Side-chain preferences of a helical minibinder against FlgC

An arginine, flanked by leucine and methionine side chains, stood out on the helical binding site of FlgC, a flagellar basal-body rod protein from Planctomycetota. An 89-residue minibinder laid two helices along this surface. All structures and outcomes described here were computed predictions, not measurements, and real binding may differ.

The target sequence was: MDILSISSSALKAERIRMQTIAENIANMNTTRTEGEIAPYCRKEVVFQEVYKKSLSGVEATEVLQDSAPFVKMHKPGHPDADKDGYVLKPNVDLHFEMVDLISASRSYQANLVAMKLSKDMIQKTLNMG

The starting binder was: DDDDEEEDEIINVILKKIKKIIEAREDLLDVYKKLKKNDDPDDDDKEELEEEIVELLLKIIEYMLDLIDFIMEKQEEEEEEEEEEEEDD

Here is the predicted structure of the unmutated complex.
């Protein structure tokens, strides 16, 4: 059983990463959460290897809030601006999310392509034999 | 054997889904290059480019999720088939 040598836990972790990036992008201008004037806080996926604490093979994935401070911008016309005209905006940077997504998608693509190339090389060896 | 042909079909579907992701990534980078080259203070073009970037990012995520779900589905199907074959033999 090795059609695709990608563990189920790695696939689930990548799924969570994609959903988290999508949530960050969808909320990058969200200045109110749950009825409060409190900006959306960027979420980050943390991968942990746990086999050092126990037997091998278990990875844990957590979704944490990014500790980076919110962005304070001067936008006096904004409905959520304070009396000085400043708005607290999420600690989400579109440029950073773009780079993160591209990096994740390129890494995932490279692993899948490498598996195909490895299979092609094995096939050529068998045909030569 | 017949397993090799079925695996090749699954791999071909995966490669087609990867191609969609690559194309969307290329479109994204092209739009980003236009945004970076915009020295003109004309603000309407810049805002449209940023909106286009958001749309492409979400499209890439959709394609990535579709690919991940496909692979997970095929892994589950293969596990079920292995259990059935092992017991029937």

Each step mutated the best binder so far, called the baseline. Mutated residues always belonged to the binder, and the partners they touched to FlgC.

The first step combined D8N and D69N, at aspartates that formed salt bridges with target K119 and R15, respectively. Predicted affinity was essentially unchanged, and the baseline stayed. N8 only grazed K119, while N69 hydrogen-bonded to R15, suggesting that neither charge was essential.

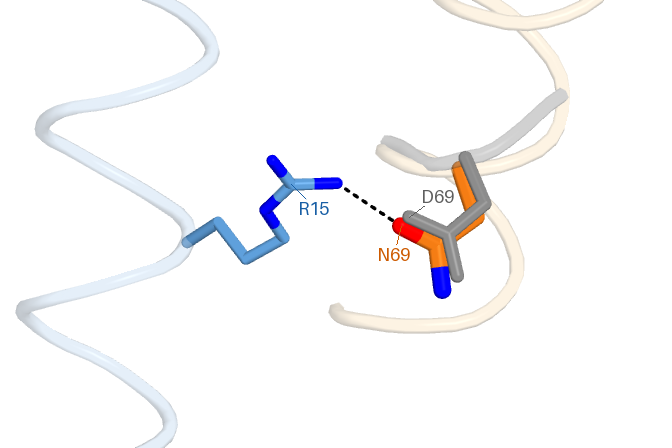
D69N beside target R15, with the old side chain gray, the new one orange and the target blue. Here and below, any dashes link polar atoms that lie close in one sampled model; some don't hold up in repeat predictions, and the text doesn't count them.

Next, I22T and E78L replaced an isoleucine resting on target Q109 and a glutamate lying against M1 and I3. The pair performed like the baseline in silico and was not kept. T22 hydrogen-bonded to Q109 and L78 met I3 and L4, apparently an even exchange.

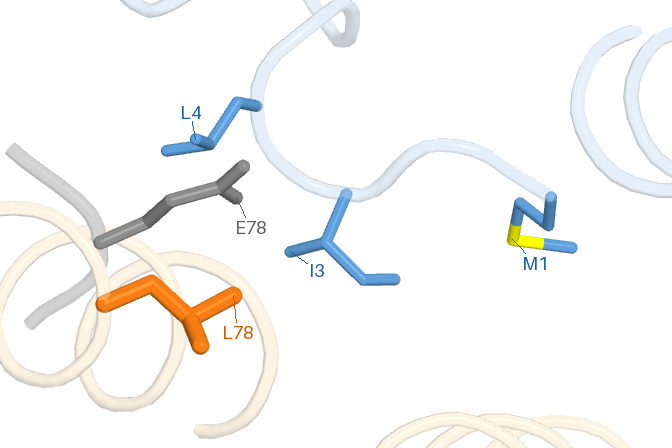
E78L with target M1, I3 and L4.

L65E placed a carboxylate where leucine had contacted target R15, M18 and Q19. By the model, this variant was far less likely to bind, and it was discarded. It could not be placed reliably on FlgC. In this background, the charge may have been too enclosed to repay the loss of leucine packing.

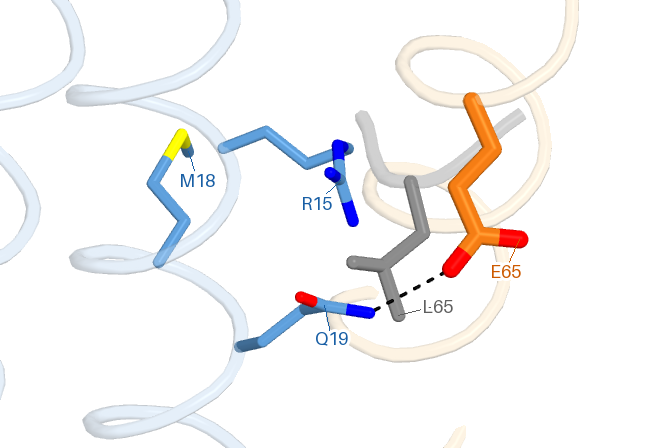
L65E with target R15, M18 and Q19.

D3Y altered an aspartate near the binder's N terminus that had no stable partner. Expected affinity stayed level, as did the baseline. The tyrosine also found no lasting contact, consistent with a position outside the interface.

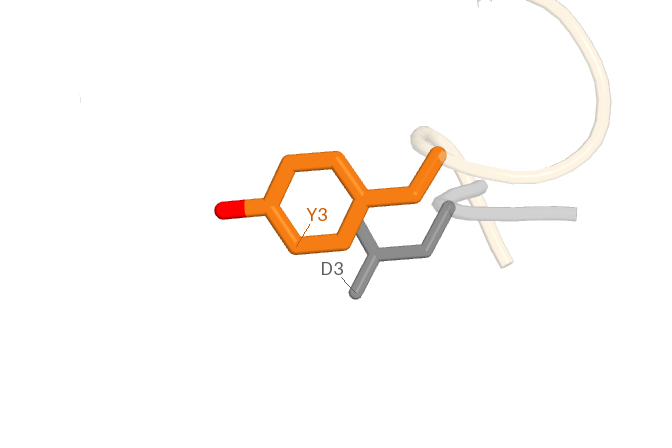
D3Y, with no target residue near enough to draw.

I68E replaced an isoleucine set among target L11, E14, R15 and Y108. It greatly outperformed the starting design in silico and became the baseline. E68 still lay against L11, R15 and Y108, but added a salt bridge to R15 and a hydrogen bond to Y108, which probably compensated for taking a carboxylate out of water. The binder also shifted, bringing its L28, L35 and E50 against target L101, L94 and M28, respectively, while giving up some other contacts.

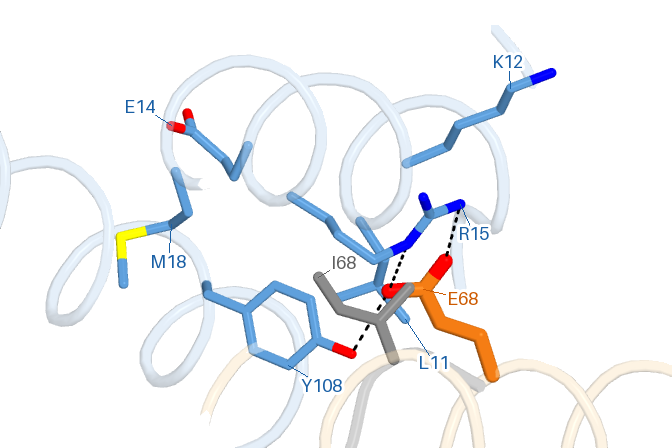
I68E among target L11, K12, E14, R15, M18 and Y108.

Y32L and M64V followed together. Y32 had covered target L94, H95 and M98 and hydrogen-bonded to H95, while M64 had reached R15, M18 and Y108. The pair was expected to reduce affinity sharply and was dropped. No dependable binding arrangement emerged. Either shorter side chain could have left a gap, but their effects were not separated.

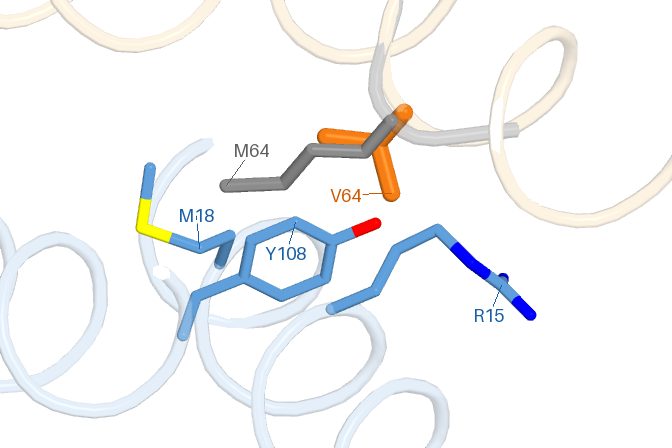
M64V laid onto the earlier pose, with target R15, M18 and Y108.

R25F exchanged an arginine hydrogen-bonded to target S105 and Q109 for an aromatic ring. The model found binding about equally likely, so arginine remained. F25 settled against L101, I102 and S105, and this packing plausibly offset the lost hydrogen bonds.

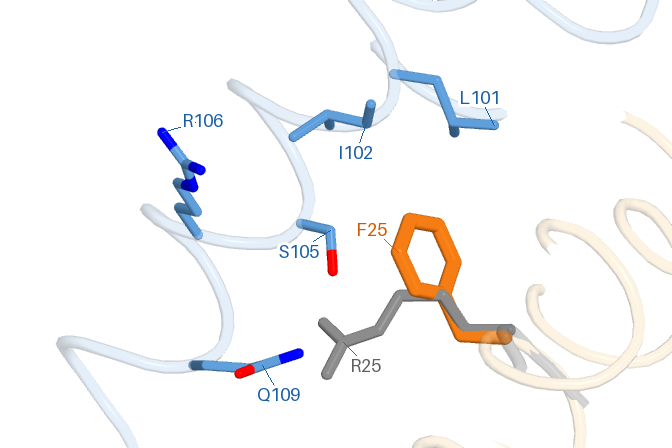
R25F with target L101, I102, S105, R106 and Q109.

The same arginine was then changed by R25E, alongside I53M at an isoleucine that only brushed target I25 and M98. The variant underperformed in silico and was set aside. E25 kept the hydrogen bond to S105 but not Q109, M53 reached L94 and M98, and binder L29 and L57 lost contact with target I102 and I21. The cost could not be assigned to either mutation alone.

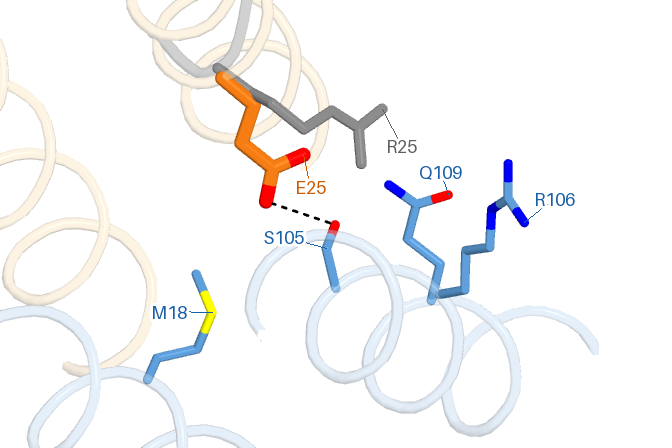
R25E with target M18, S105, R106 and Q109.

V54I enlarged a valine seated on target I25 and A26. It was expected to reduce affinity and was not retained. Isoleucine touched the same residues, so the contacts did not explain the loss, although space may have been limited.

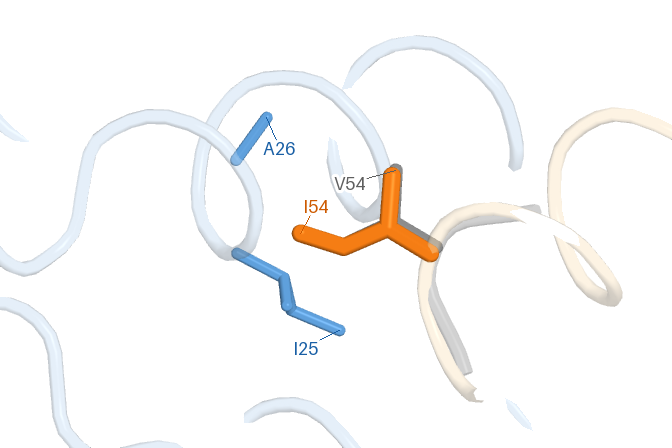
V54I against target I25 and A26.

E82K reversed the charge of a glutamate that just skimmed target L4. The variant matched the baseline in silico without replacing it. K82 had no consistent partner, suggesting that charge mattered little this far along the helix.

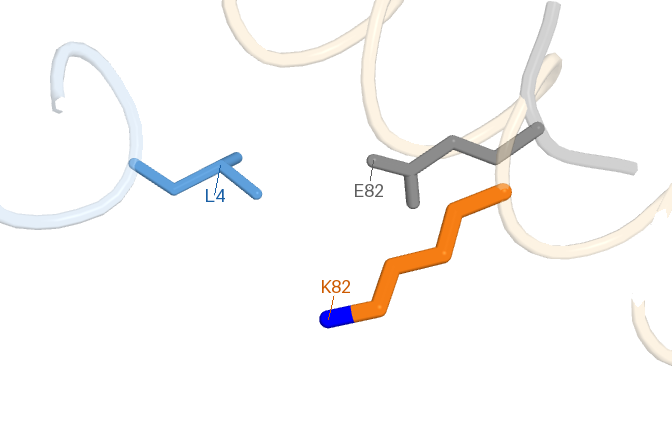
E82K near target L4.

I61K put lysine in place of an isoleucine nestled against target R15, M18 and Q19. Binding became much less likely, by the model, and the mutation was rejected. No trustworthy complex was predicted, perhaps because a positive charge was poorly suited to a spot beside R15 and the nonpolar M18.

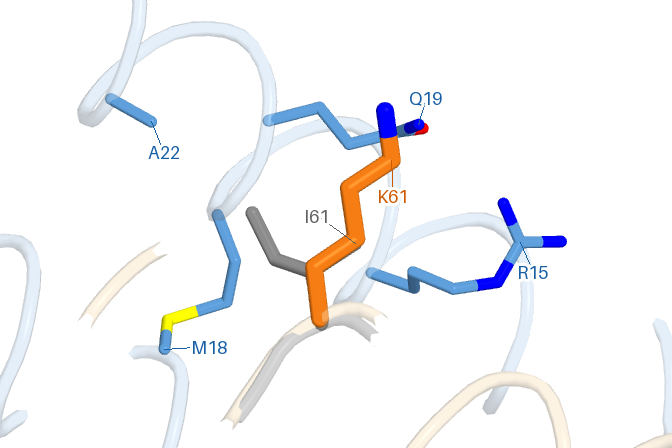
I61K laid onto the earlier pose, with target R15, M18, Q19 and A22.

K36E reversed another charge, at a lysine in marginal contact with target H95. Predicted affinity hardly moved, and the baseline stood. Glutamate engaged H95 just as faintly, which probably explained the indifference.

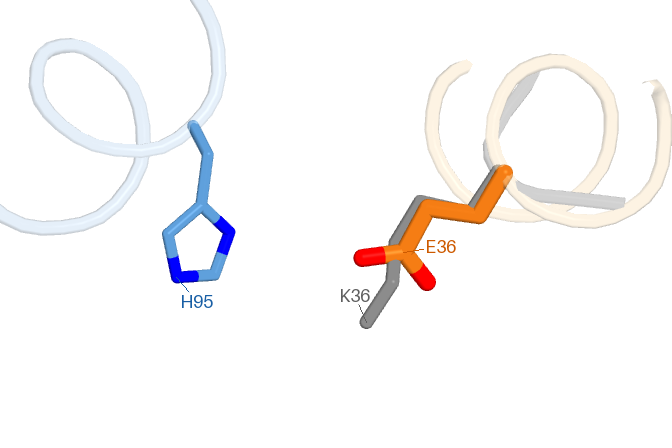
K36E near target H95.

I11E and I18R introduced charges at isoleucines that had leaned on target K119 and L112, respectively. The pair was expected to enhance affinity and joined E68 in the baseline. E11 touched M1 and formed a salt bridge with K116, while R18 lay along L112 and V113 and hydrogen-bonded to Q109, which lost its bond to binder R25. Both new side chains seemed to combine packing with a matched polar tip, though neither was tested alone.

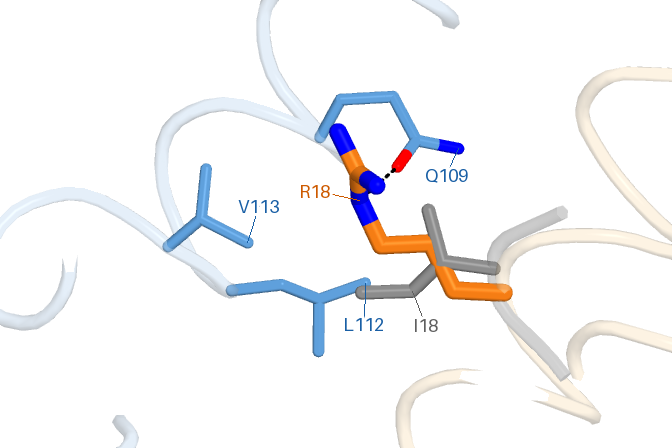
I18R with target Q109, L112 and V113.

I61L reshaped the side chain facing target R15, M18 and Q19. It performed on a par with the baseline in silico and was not adopted. Leucine held M18 and Q19 but not R15. Set beside the lysine result, this suggested that nonpolar character mattered more than branching.

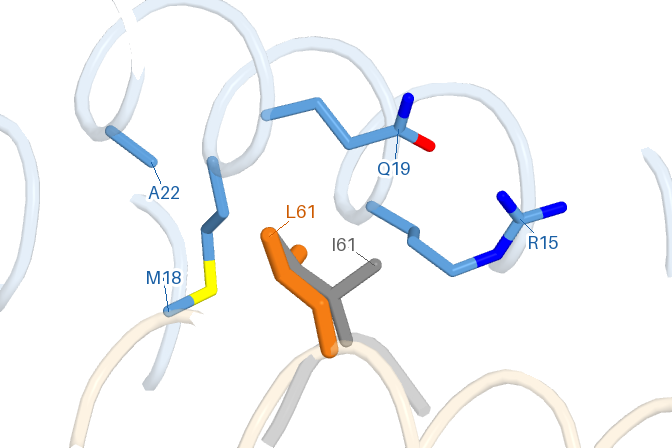
I61L with target R15, M18, Q19 and A22.

Y32W and E68W replaced the tyrosine bonded to target H95 and the glutamate bonded to R15 and Y108. The variant underperformed severely in silico and was discarded. Its position on FlgC was uncertain. Added bulk and lost polar pairing were plausible causes, at either site or both.

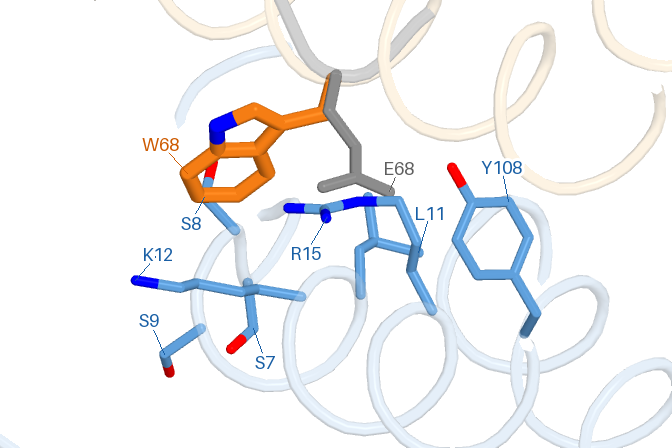
E68W laid onto the earlier pose, with target residues including L11, R15 and Y108.

I10T, at an isoleucine scarcely reaching target I3, was combined with V54I, at the valine on I25 and A26. The model rated this design far less likely to bind, and it was dropped. T10 had no stable partner, I54 now met I25, M28 and L94, and the shifted binder lost the contacts of its E11 and I14 with target M1. Crowding at position 54 would fit both isoleucine results, but I10T might also have contributed.

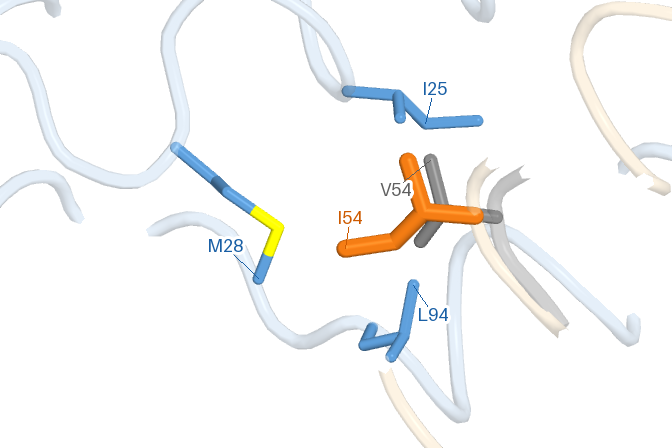
V54I with target I25, M28 and L94, the old binder laid onto the new pose.

L65E returned with M72E, at residues that by then rested on target R15 and S8, respectively. Expected affinity was about the same, and the baseline was retained. E65 formed a salt bridge with R15 and a hydrogen bond with Q19, while E72 paired with K12. The shift accompanying I68E had taken position 65 off M18, which may have made a charge tolerable, although compensation by M72E could not be excluded.

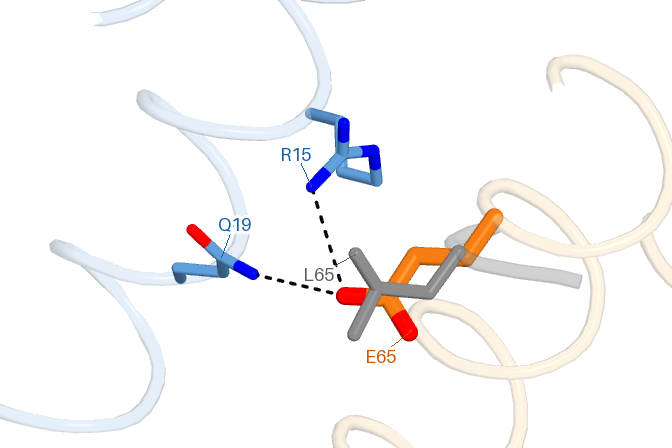
L65E with target R15 and Q19.

L57M lengthened a leucine fitted against target I21, A22 and L101. It was expected to reduce affinity greatly and was rejected. M57 contacted I25, E97, M98 and L101 as the binder moved, placing its R25 near the like-charged target R106 and drawing its E11 and I14 off M1. The branched leucine had probably helped hold the helices in register.

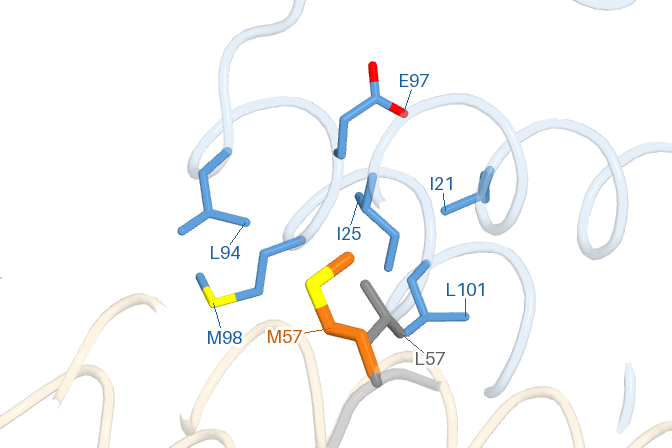
L57M with target I21, I25, L94, E97, M98 and L101, the old binder laid onto the new pose.

The best design overall carried I11E, I18R and I68E. It far outperformed the starting binder in silico, and its interface was predicted with confidence.

Its sequence was: DDDDEEEDEIENVILKKRKKIIEAREDLLDVYKKLKKNDDPDDDDKEELEEEIVELLLKIIEYMLDLEDFIMEKQEEEEEEEEEEEEDD

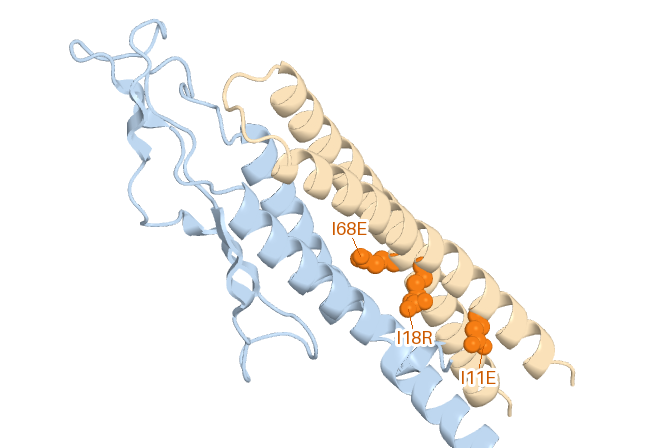
The final complex, with FlgC pale blue, the binder pale orange and side chains differing from the start as orange spheres.

The predictions favored a nonpolar core accompanied by well-matched polar groups. The clearest preference was for glutamate at binder position 68, meeting target R15 and Y108. Binder E11 and R18 were favored as a pair, facing target K116 and Q109. In the core, the model preferred a small valine at binder position 54, leucine at 57, and isoleucine or leucine at 61. It also supported keeping binder Y32 and M64, although these were changed only in double mutants. Position 25 accepted arginine or phenylalanine, and the peripheral positions 3, 36 and 82 were indifferent to the changes tried.

The predictions argued against isoleucine at binder position 54, methionine at 57, lysine at 61, tryptophans at 32 and 68 together, and R25E combined with I53M. Glutamate at 65 depended on its background. Replacing a nonpolar residue with a charged one was favored only where the modelled pose offered it a complementary partner on FlgC.